# Side-chain requirements of a nanobody against an archaeal nascent polypeptide-associated complex protein

The starting design is a 122-residue nanobody for which modelling finds no reliable position on its target, the nascent polypeptide-associated complex protein of an unclassified Candidatus Micrarchaeota organism. The target sequence may cover just one domain of that protein.

Starting design: QWQLVESGGGLVQAGGSLRLSCTASGFTFSNIVMGWYRQTAGNEREWVAAILSNGFAKYADSVKGRFTISRDNAKNTVYLQMNSLKPEDTAVYYCAAFTVGLSSSAPFEVYWGQGTPVTVSS

Target: MFGKIDPKQMASMMKQMGIKTDEIDAARVVIEKSDGSKIVVENPQVQAIDMRGQKSFQVSGDSHDEAAGEGALSKGEKSDAEIIMEECNCTLQEAEAALEKTKGDLAEAILSLKGD

All structures and binding effects described here are calculated, and only experiments could confirm them. Residues are numbered sequentially along each chain, without an antibody numbering scheme. Mutations are always in the binder, and each mutant is built on and compared with the baseline, the best design so far.

## 1. A50K, N54S, V100E and V110N

The first mutant puts lysine and serine into CDR2 and replaces two CDR3 valines with glutamate and asparagine. None of the original residues has assignable contacts. The mutant is predicted to bind worse and is set aside. Its placement is also uncertain, so no contact explains the decline.

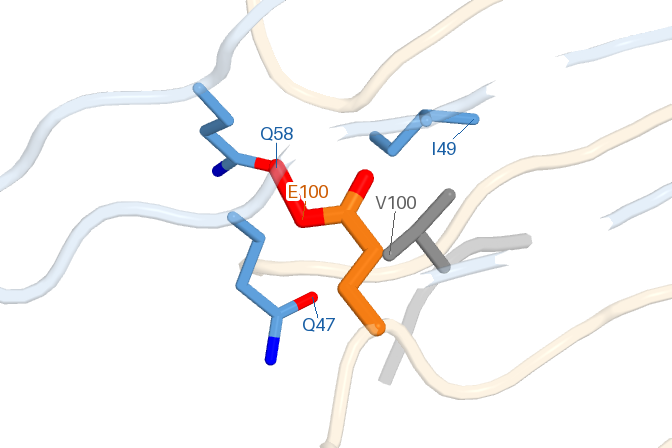
V100E is shown with target Q47, I49 and Q58, with the old side chain gray, the new one orange and target residues blue. Dashes in these pictures mark polar contacts in a single prediction; some don't hold up in repeat predictions, and the text doesn't count them.

## 2. F56W, V100Q, S103N and F108I

Again in the unplaced starting design, a CDR2 ring grows, while CDR3 gains two amides and trades a ring for isoleucine. Computed binding goes down, and the baseline stays. No dependable arrangement emerges from which to infer a cause.

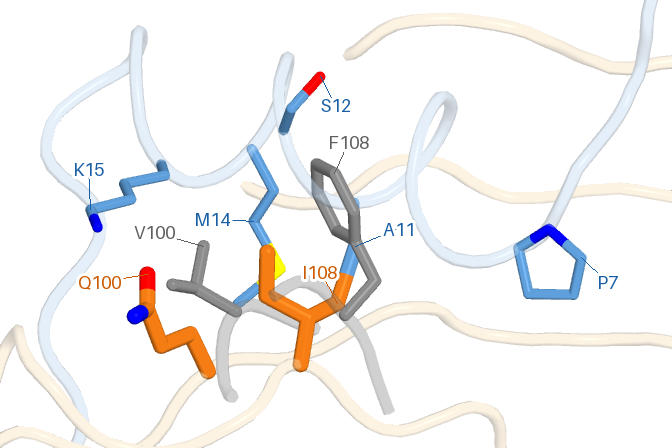
F108I and V100Q appear with target P7, A11, S12, M14 and K15, with the old binder superimposed on the new pose.

## 3. K58S and G101L

These mutations remove a positive charge from CDR2 and give a flexible CDR3 position a hydrophobic side chain. Neither original residue has a known partner. Predicted binding is essentially unchanged, the placement remains unresolved, and neither mutation is kept.

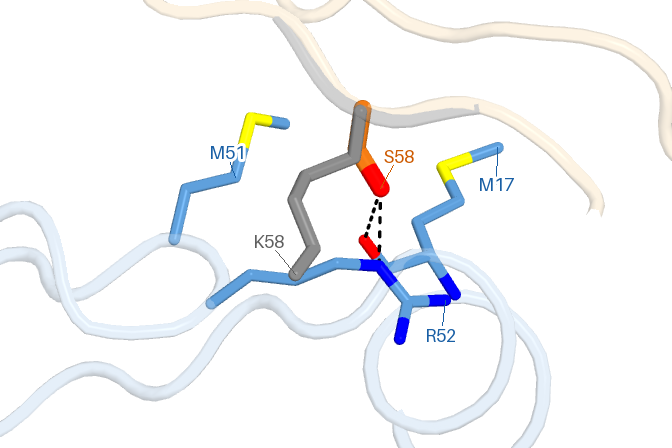
K58S appears with target M17, M51 and R52, with the old binder superimposed on the new pose.

## 4. I51M, F56Y and V100L

Three conservative mutations alter residues with no defined contacts: CDR2 receives a flexible methionine and a ring hydroxyl, and a CDR3 valine lengthens to leucine. The mutant comes out ahead in the prediction and becomes the baseline.

The nanobody now has a credible position. Its Y56 lies against target M17 and R52, its M51 grazes target M17, and its L100 rests on target I49. Leucine's extra reach may help cover that nonpolar strand residue, although the three contributions cannot be separated.

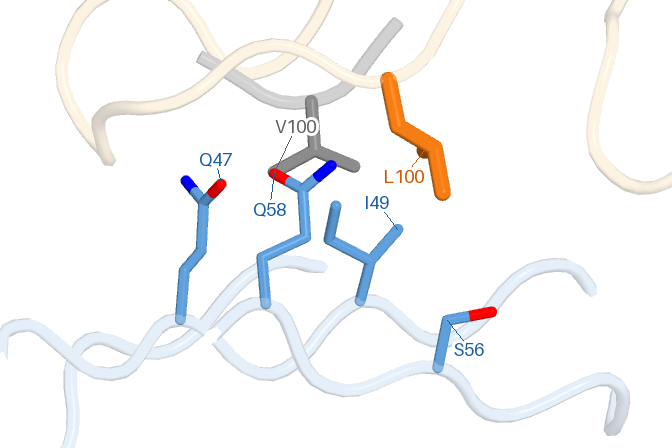
V100L is shown with target Q47, I49, S56 and Q58.

## 5. L102R and S104R

Two arginines enter CDR3, where L102 brushes target Q58 and S104 brushes target E23 and Q47. Computed binding holds level, so the baseline is retained.

Binder R104 forms a salt bridge with target E23 and a backbone hydrogen bond to target Q47, while binder R102 finds no lasting partner. An exposed ion pair may repay little more than the cost of displacing water from its charges.

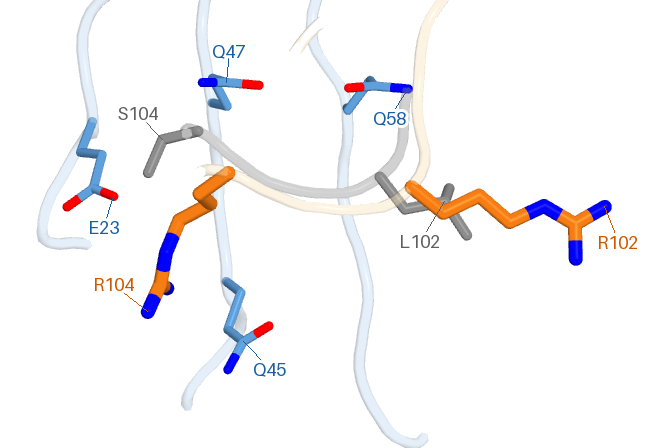
S104R and L102R are shown with target E23, Q45, Q47 and Q58.

## 6. L52N, Y56E, S103T and S104N

Binder L52 sits among target M17, I19, M51 and R52, and binder Y56 shares the contacts with M17 and R52. Both serines lightly touch target Q47, and S104 also reaches target E23. This mutant is predicted to bind worse and is dropped.

It can no longer be placed reliably. Asparagine and glutamate plausibly make poor covers for the target's methionines, though the CDR3 mutations may contribute.

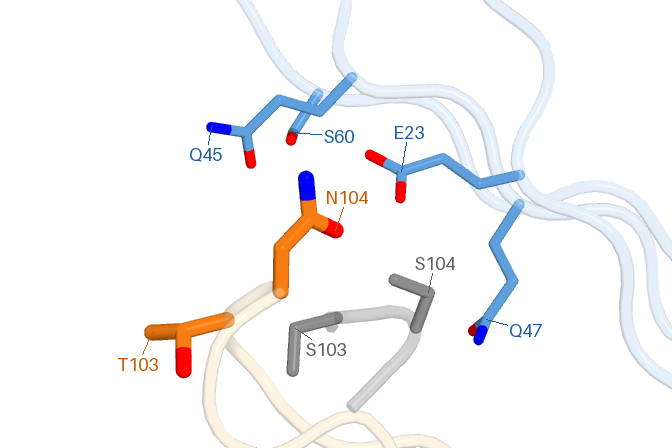
S104N and S103T appear with target E23, Q45, Q47 and S60, with the mutant superimposed on the baseline pose.

## 7. L52Y and P107E

Tyrosine replaces the leucine facing target M17, I19, M51 and R52, and glutamate replaces a CDR3 proline resting on target M14 and T21. The pair falls behind in the prediction and is not kept.

The binding position becomes uncertain. The ring may crowd its site, or glutamate may loosen the loop while bringing charge beside a methionine.

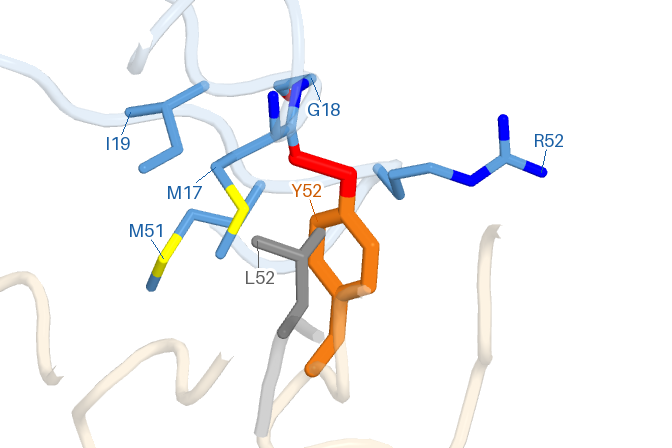
L52Y is shown with target M17, G18, I19, M51 and R52.

## 8. V33I, Y56R, G101S and P107Y

In CDR1, V33 skims target M13, I19 and M51. Binder Y56 covers target M17 and R52, G101 makes a backbone hydrogen bond to target Q58, and P107 meets target M14 and T21. Computed binding drops, leaving the baseline in place.

No trustworthy contacts remain to examine. Replacing both a glycine and a proline could reshape CDR3, but either of the other mutations might be responsible.

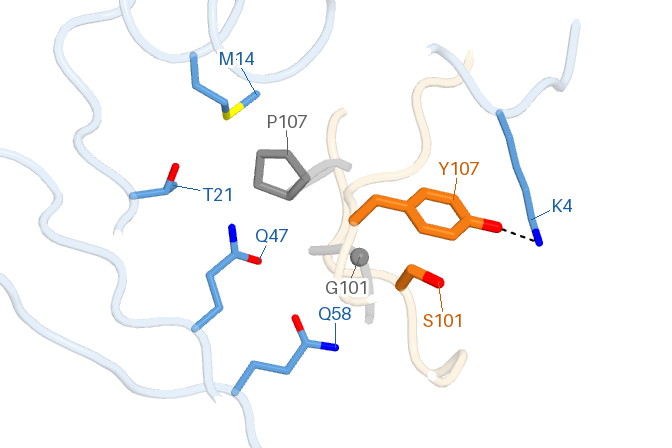
P107Y and G101S are shown with target K4, M14, T21, Q47 and Q58.

## 9. L52V, S53M, N54L and E109I

Binder L52 shortens at its site beside target M17, I19, M51 and R52, and three polar residues turn hydrophobic. Of these, S53 hydrogen-bonds to target Q54, N54 grazes target M51, R52 and Q54, and E109 lies against target F2. The mutant comes out behind in the prediction and is discarded.

It has no well-defined placement. Loss of the serine hydroxyl is one possible cost among several.

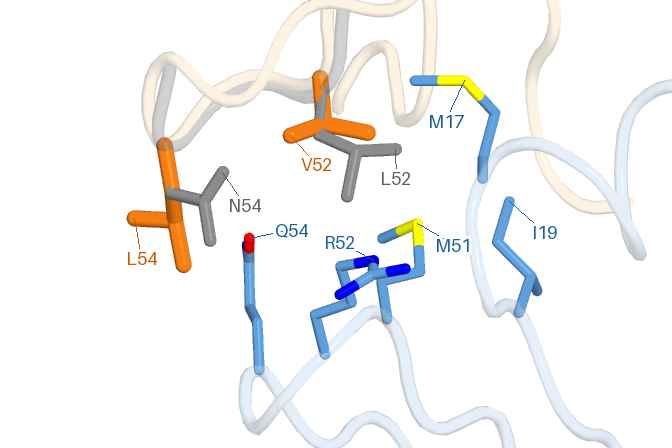
L52V and N54L appear with target M17, I19, M51, R52 and Q54, with the mutant superimposed on the baseline pose.

## 10. F98Y and V110G

At one end of CDR3, F98 nestles against target I5, M10 and M13. At the other, V110 touches target K4 and I5 and pairs its backbone with that of target G3. Computed binding goes up, and both mutations are carried forward.

The nanobody shifts. Its Y98 adds target M14 to the ring's partners, and G110 bonds backbone to backbone with target I5. Binder V33, Y37 and A50 settle against target M13. Binder N31 loses target M51 and Q54, but a close approach between the negative charges of binder E44 and target D6 also disappears. The gain may reflect this broader reseating on the helix more than either residue alone.

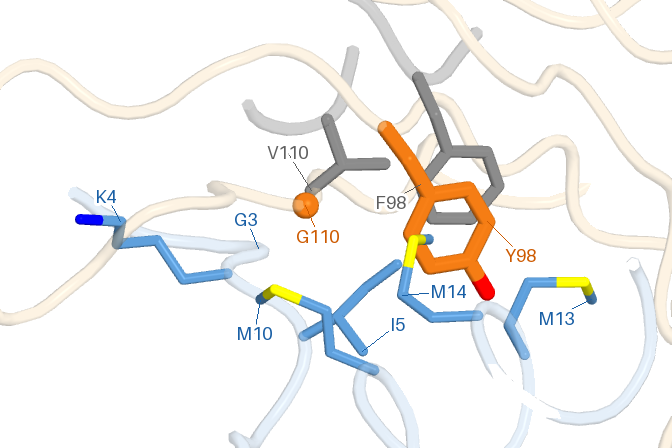
F98Y and V110G are shown with target G3, K4, I5, M10, M13 and M14.

## 11. S30P and S104R

Binder S30 has no persistent partner, and S104 only skims target E23, Q45 and Q47. The prediction is about even with the baseline, which stands. Neither new residue holds a steady contact, consistent with the lack of effect.

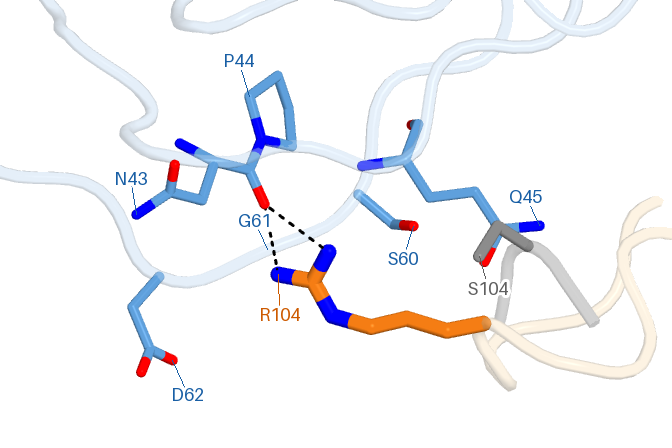
S104R appears with target N43, P44, Q45, S60 and D62, with the old binder superimposed on the new pose.

## 12. L52A, N54D, K58R and S104R

In CDR2, L52 contacts target M17, I19 and R52, N54 hydrogen-bonds to target Q54, and K58 lies along target M17 while bonding to the backbone of target Q16. Binder S104 remains loosely beside target E23, Q45 and Q47. The mutant is predicted to bind better and becomes the baseline.

Binder D54 rests on target M51 and forms a salt bridge with target R52, while the small A52 retains only faint contacts. Binder R58 preserves lysine's interactions, and R104 meets target E23. Elsewhere, binder V33 gains target M14 and M17, and the G101 backbone bond moves from target Q58 to Q47. Alanine may leave room for the new charge pair, although no mutant tests this separately.

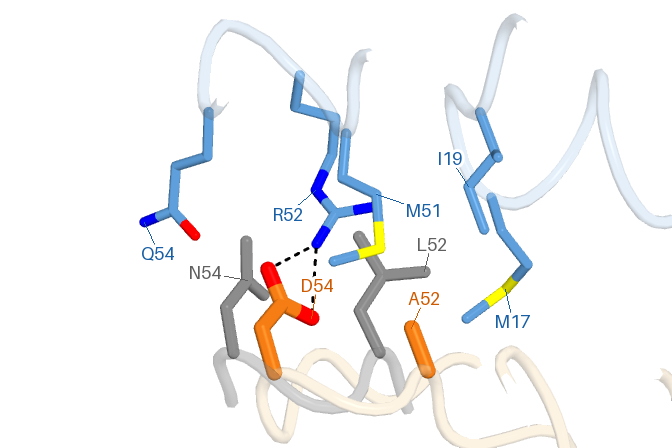
L52A and N54D are shown with target M17, I19, M51, R52 and Q54.

## 13. F29R, S30P, I32L and L102R

In CDR1, F29 lies on target Q58, S30 is unengaged, and I32 touches target I19. In CDR3, L102 grazes target Q45 and S60. Computed binding rises sharply, and all four mutations are kept.

Binder L32 now spans target I19, I49 and M51, suggesting that leucine's more distant branch point suits this hydrophobic patch. Binder P30 takes over target Q58, R29 hydrogen-bonds to target Q47, and R102 makes a backbone hydrogen bond to target Q45. Binder L100 also gains target T21 and Q47. Together, the mutations appear to fit both loops more closely to the target's strands.

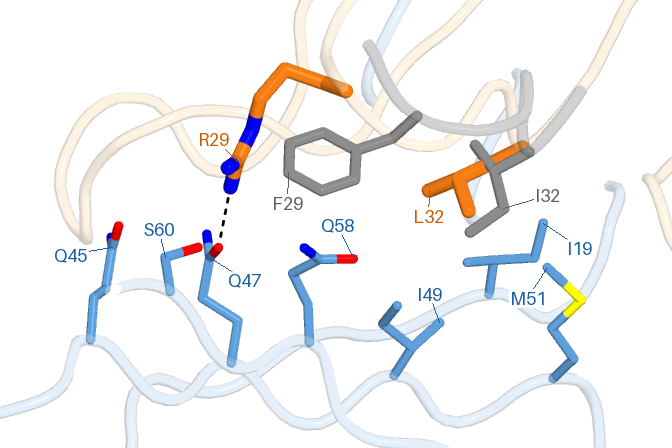
I32L and F29R are shown with target I19, Q47, I49, M51 and Q58.

## 14. V33Y and A96F

Aromatic rings replace two small residues: V33, which sits against target M13, M14 and M17, and A96, which just reaches target I5. The mutant falls far behind in the prediction and is rejected.

Both rings find partners. Binder Y33 contacts target M10, M13, M14 and I19 and bonds to the M10 backbone, while F96 meets target I5 and M10. However, binder R29, A50 and Y98 lose their respective interactions with target Q47, M13 and I5. The added bulk probably disturbs an already close fit.

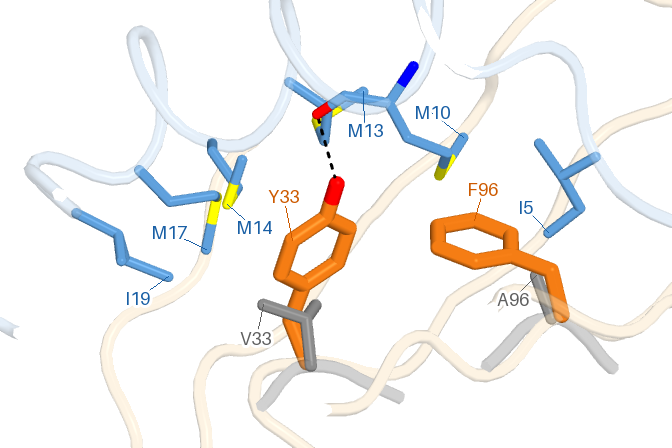
V33Y and A96F are shown with target I5, M10, M13, M14, M17 and I19.

## 15. A50I, S53F, Y98M and R102Y

Binder A50 touches target M13 and M17, S53 skims target M51, Y98 covers target I5, M10, M13 and M14, and R102 has its backbone bond to target Q45. Predicted binding is worse, and the baseline is unchanged.

Each replacement keeps the same partners, so the local contacts do not explain the result. Binder P30 loses target Q58 and V33 loses target M13 and M17, which suggests an indirect loosening.

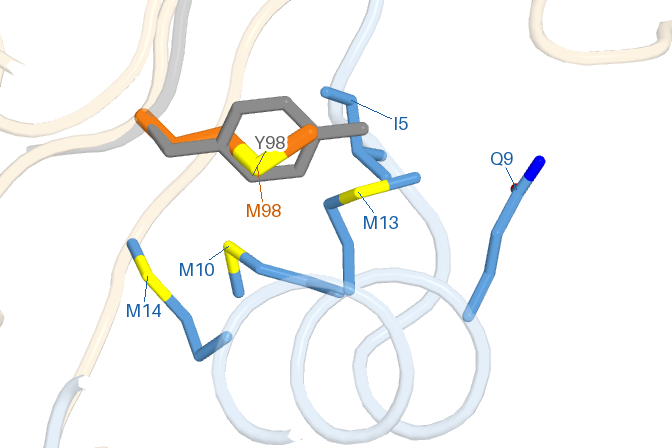
Y98M is shown with target I5, Q9, M10, M13 and M14.

## 16. L32W, Y98I, R104Y and F108V

Binder L32 spans target I19, I49 and M51, while R104 touches target E23 and forms a salt bridge with target D25. The Y98 and F108 rings share target M10 and M14, with the first also reaching I5 and M13 and the second I19 and T21. Computed binding goes down steeply, and nothing is carried forward.

Binder W32 has no stable contact, I98 loses target I5, V108 retains only target M14, and Y104 merely grazes target Q45. Tryptophan seems too large for its site, and the two smaller side chains probably uncover hydrophobic surface.

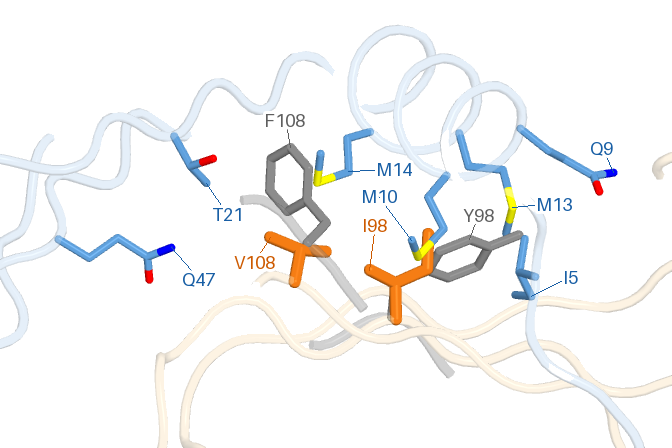
Y98I and F108V are shown with target I5, M10, M13, M14 and T21.

## 17. V33I and L100H

Binder V33, against target M13, M14 and M17, grows by one carbon. Histidine replaces L100, which contacts target T21, Q47, I49 and Q58. The mutant is predicted to bind far worse and is dropped.

Binder I33 adds target I19, but H100 loses target I49 and Q58. The hydrogen bonds from binder R29 and Y37 to target Q47 and Q9 also vanish. A polar ring may suit target I49 poorly, and extra bulk at binder position 33 may displace neighbouring contacts.

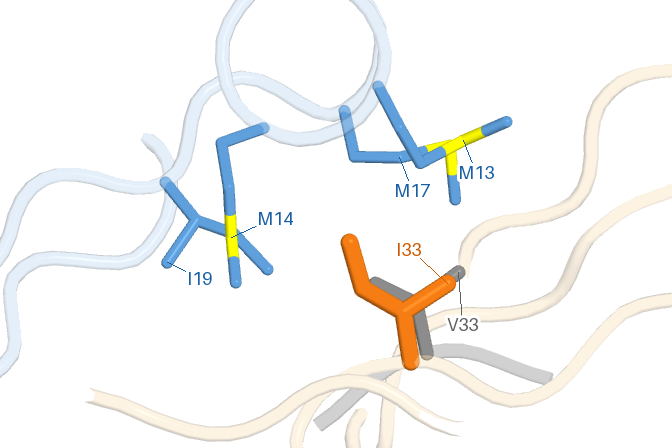
V33I is shown with target M13, M14, M17 and I19.

## 18. R58K, Y98F, R104P and G110P

Two residues revert: R58, beside target Q16 and M17, and Y98, on target I5, M10, M13 and M14. Prolines replace R104, which engages target E23 and D25, and G110, whose backbone pairs with target I5. The mutant trails in the prediction, so the baseline stays.

Binder P110 touches target I5 and M10 but lacks the backbone bond, plausibly because proline has no amide hydrogen and restricts the chain. The bond to target Q16 and the salt bridge to target D25 are also lost, whereas binder F98 keeps the ring's partners.

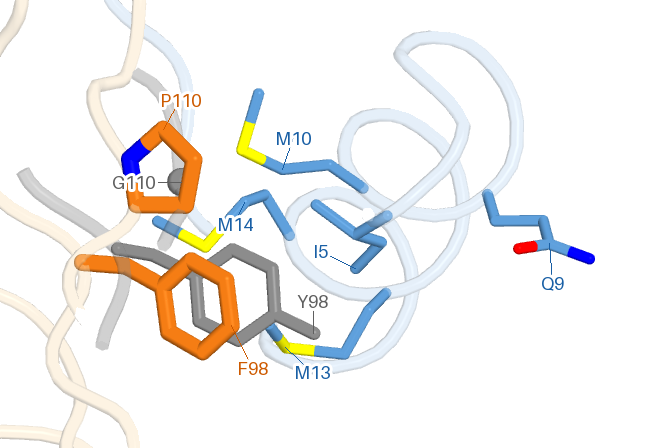
Y98F and G110P are shown with target I5, Q9, M10, M13 and M14.

## 19. L32I and R104P

Isoleucine returns where L32 covers target I19, I49 and M51, and proline replaces the arginine beside target E23 and D25. Computed binding falls by a large margin, and neither mutation is kept.

Binder I32 reaches only target M51, and P104 touches target E23 without any salt bridge. Binder L100 loses target T21, and G101 loses its bond to target Q47. This fits a preference for leucine's shape at position 32, though proline may also distort CDR3.

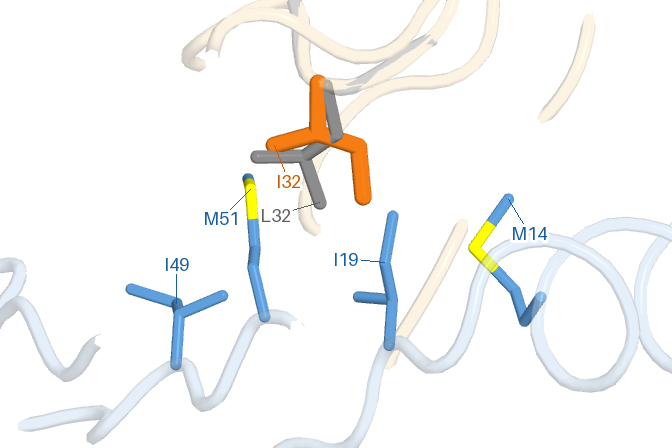
L32I is shown with target M14, I19, I49 and M51.

## The final design and what the target favors

Mutant 13 is the best design overall, with a confidently modelled interface and far better predicted binding than the start. It combines the mutations of mutants 4, 10, 12 and 13.

Final design: QWQLVESGGGLVQAGGSLRLSCTASGFTRPNLVMGWYRQTAGNEREWVAAMASDGYARYADSVKGRFTISRDNAKNTVYLQMNSLKPEDTAVYYCAAYTLGRSRSAPFEGYWGQGTPVTVSS

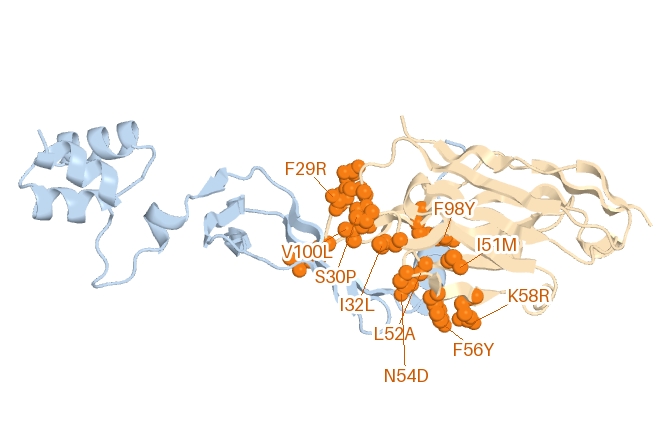
The final complex has the target in pale blue and the binder in pale orange, with side chains that differ from the start as orange spheres.

The predictions favor closely fitted hydrophobic cover over target M10, M13, M14 and M17. The binder supplies aromatic rings at 56, 98 and 108, supported by framework W47, and small side chains at 33 and 50. On the adjoining strands, leucines at binder positions 32 and 100 cover target I19, I49 and M51.

Around this core, the favored design pairs binder D54 and R104 with target R52 and D25, and hydrogen-bonds binder R29, Y37 and R58 to target Q47, Q9 and Q16. Backbone bonds join binder G101 and R102 to target Q47 and Q45, and binder G110 and W112 to target I5 and G3.

Because every mutant carries several mutations, these preferences remain inferences. The predictions argue against added bulk at binder positions 33 and 50, isoleucine or tryptophan at 32, polar residues at 100, loss of the aromatic rings, and proline at 104 or 110. They favor preserving the fit across both helix and strands over adding a contact at a single site.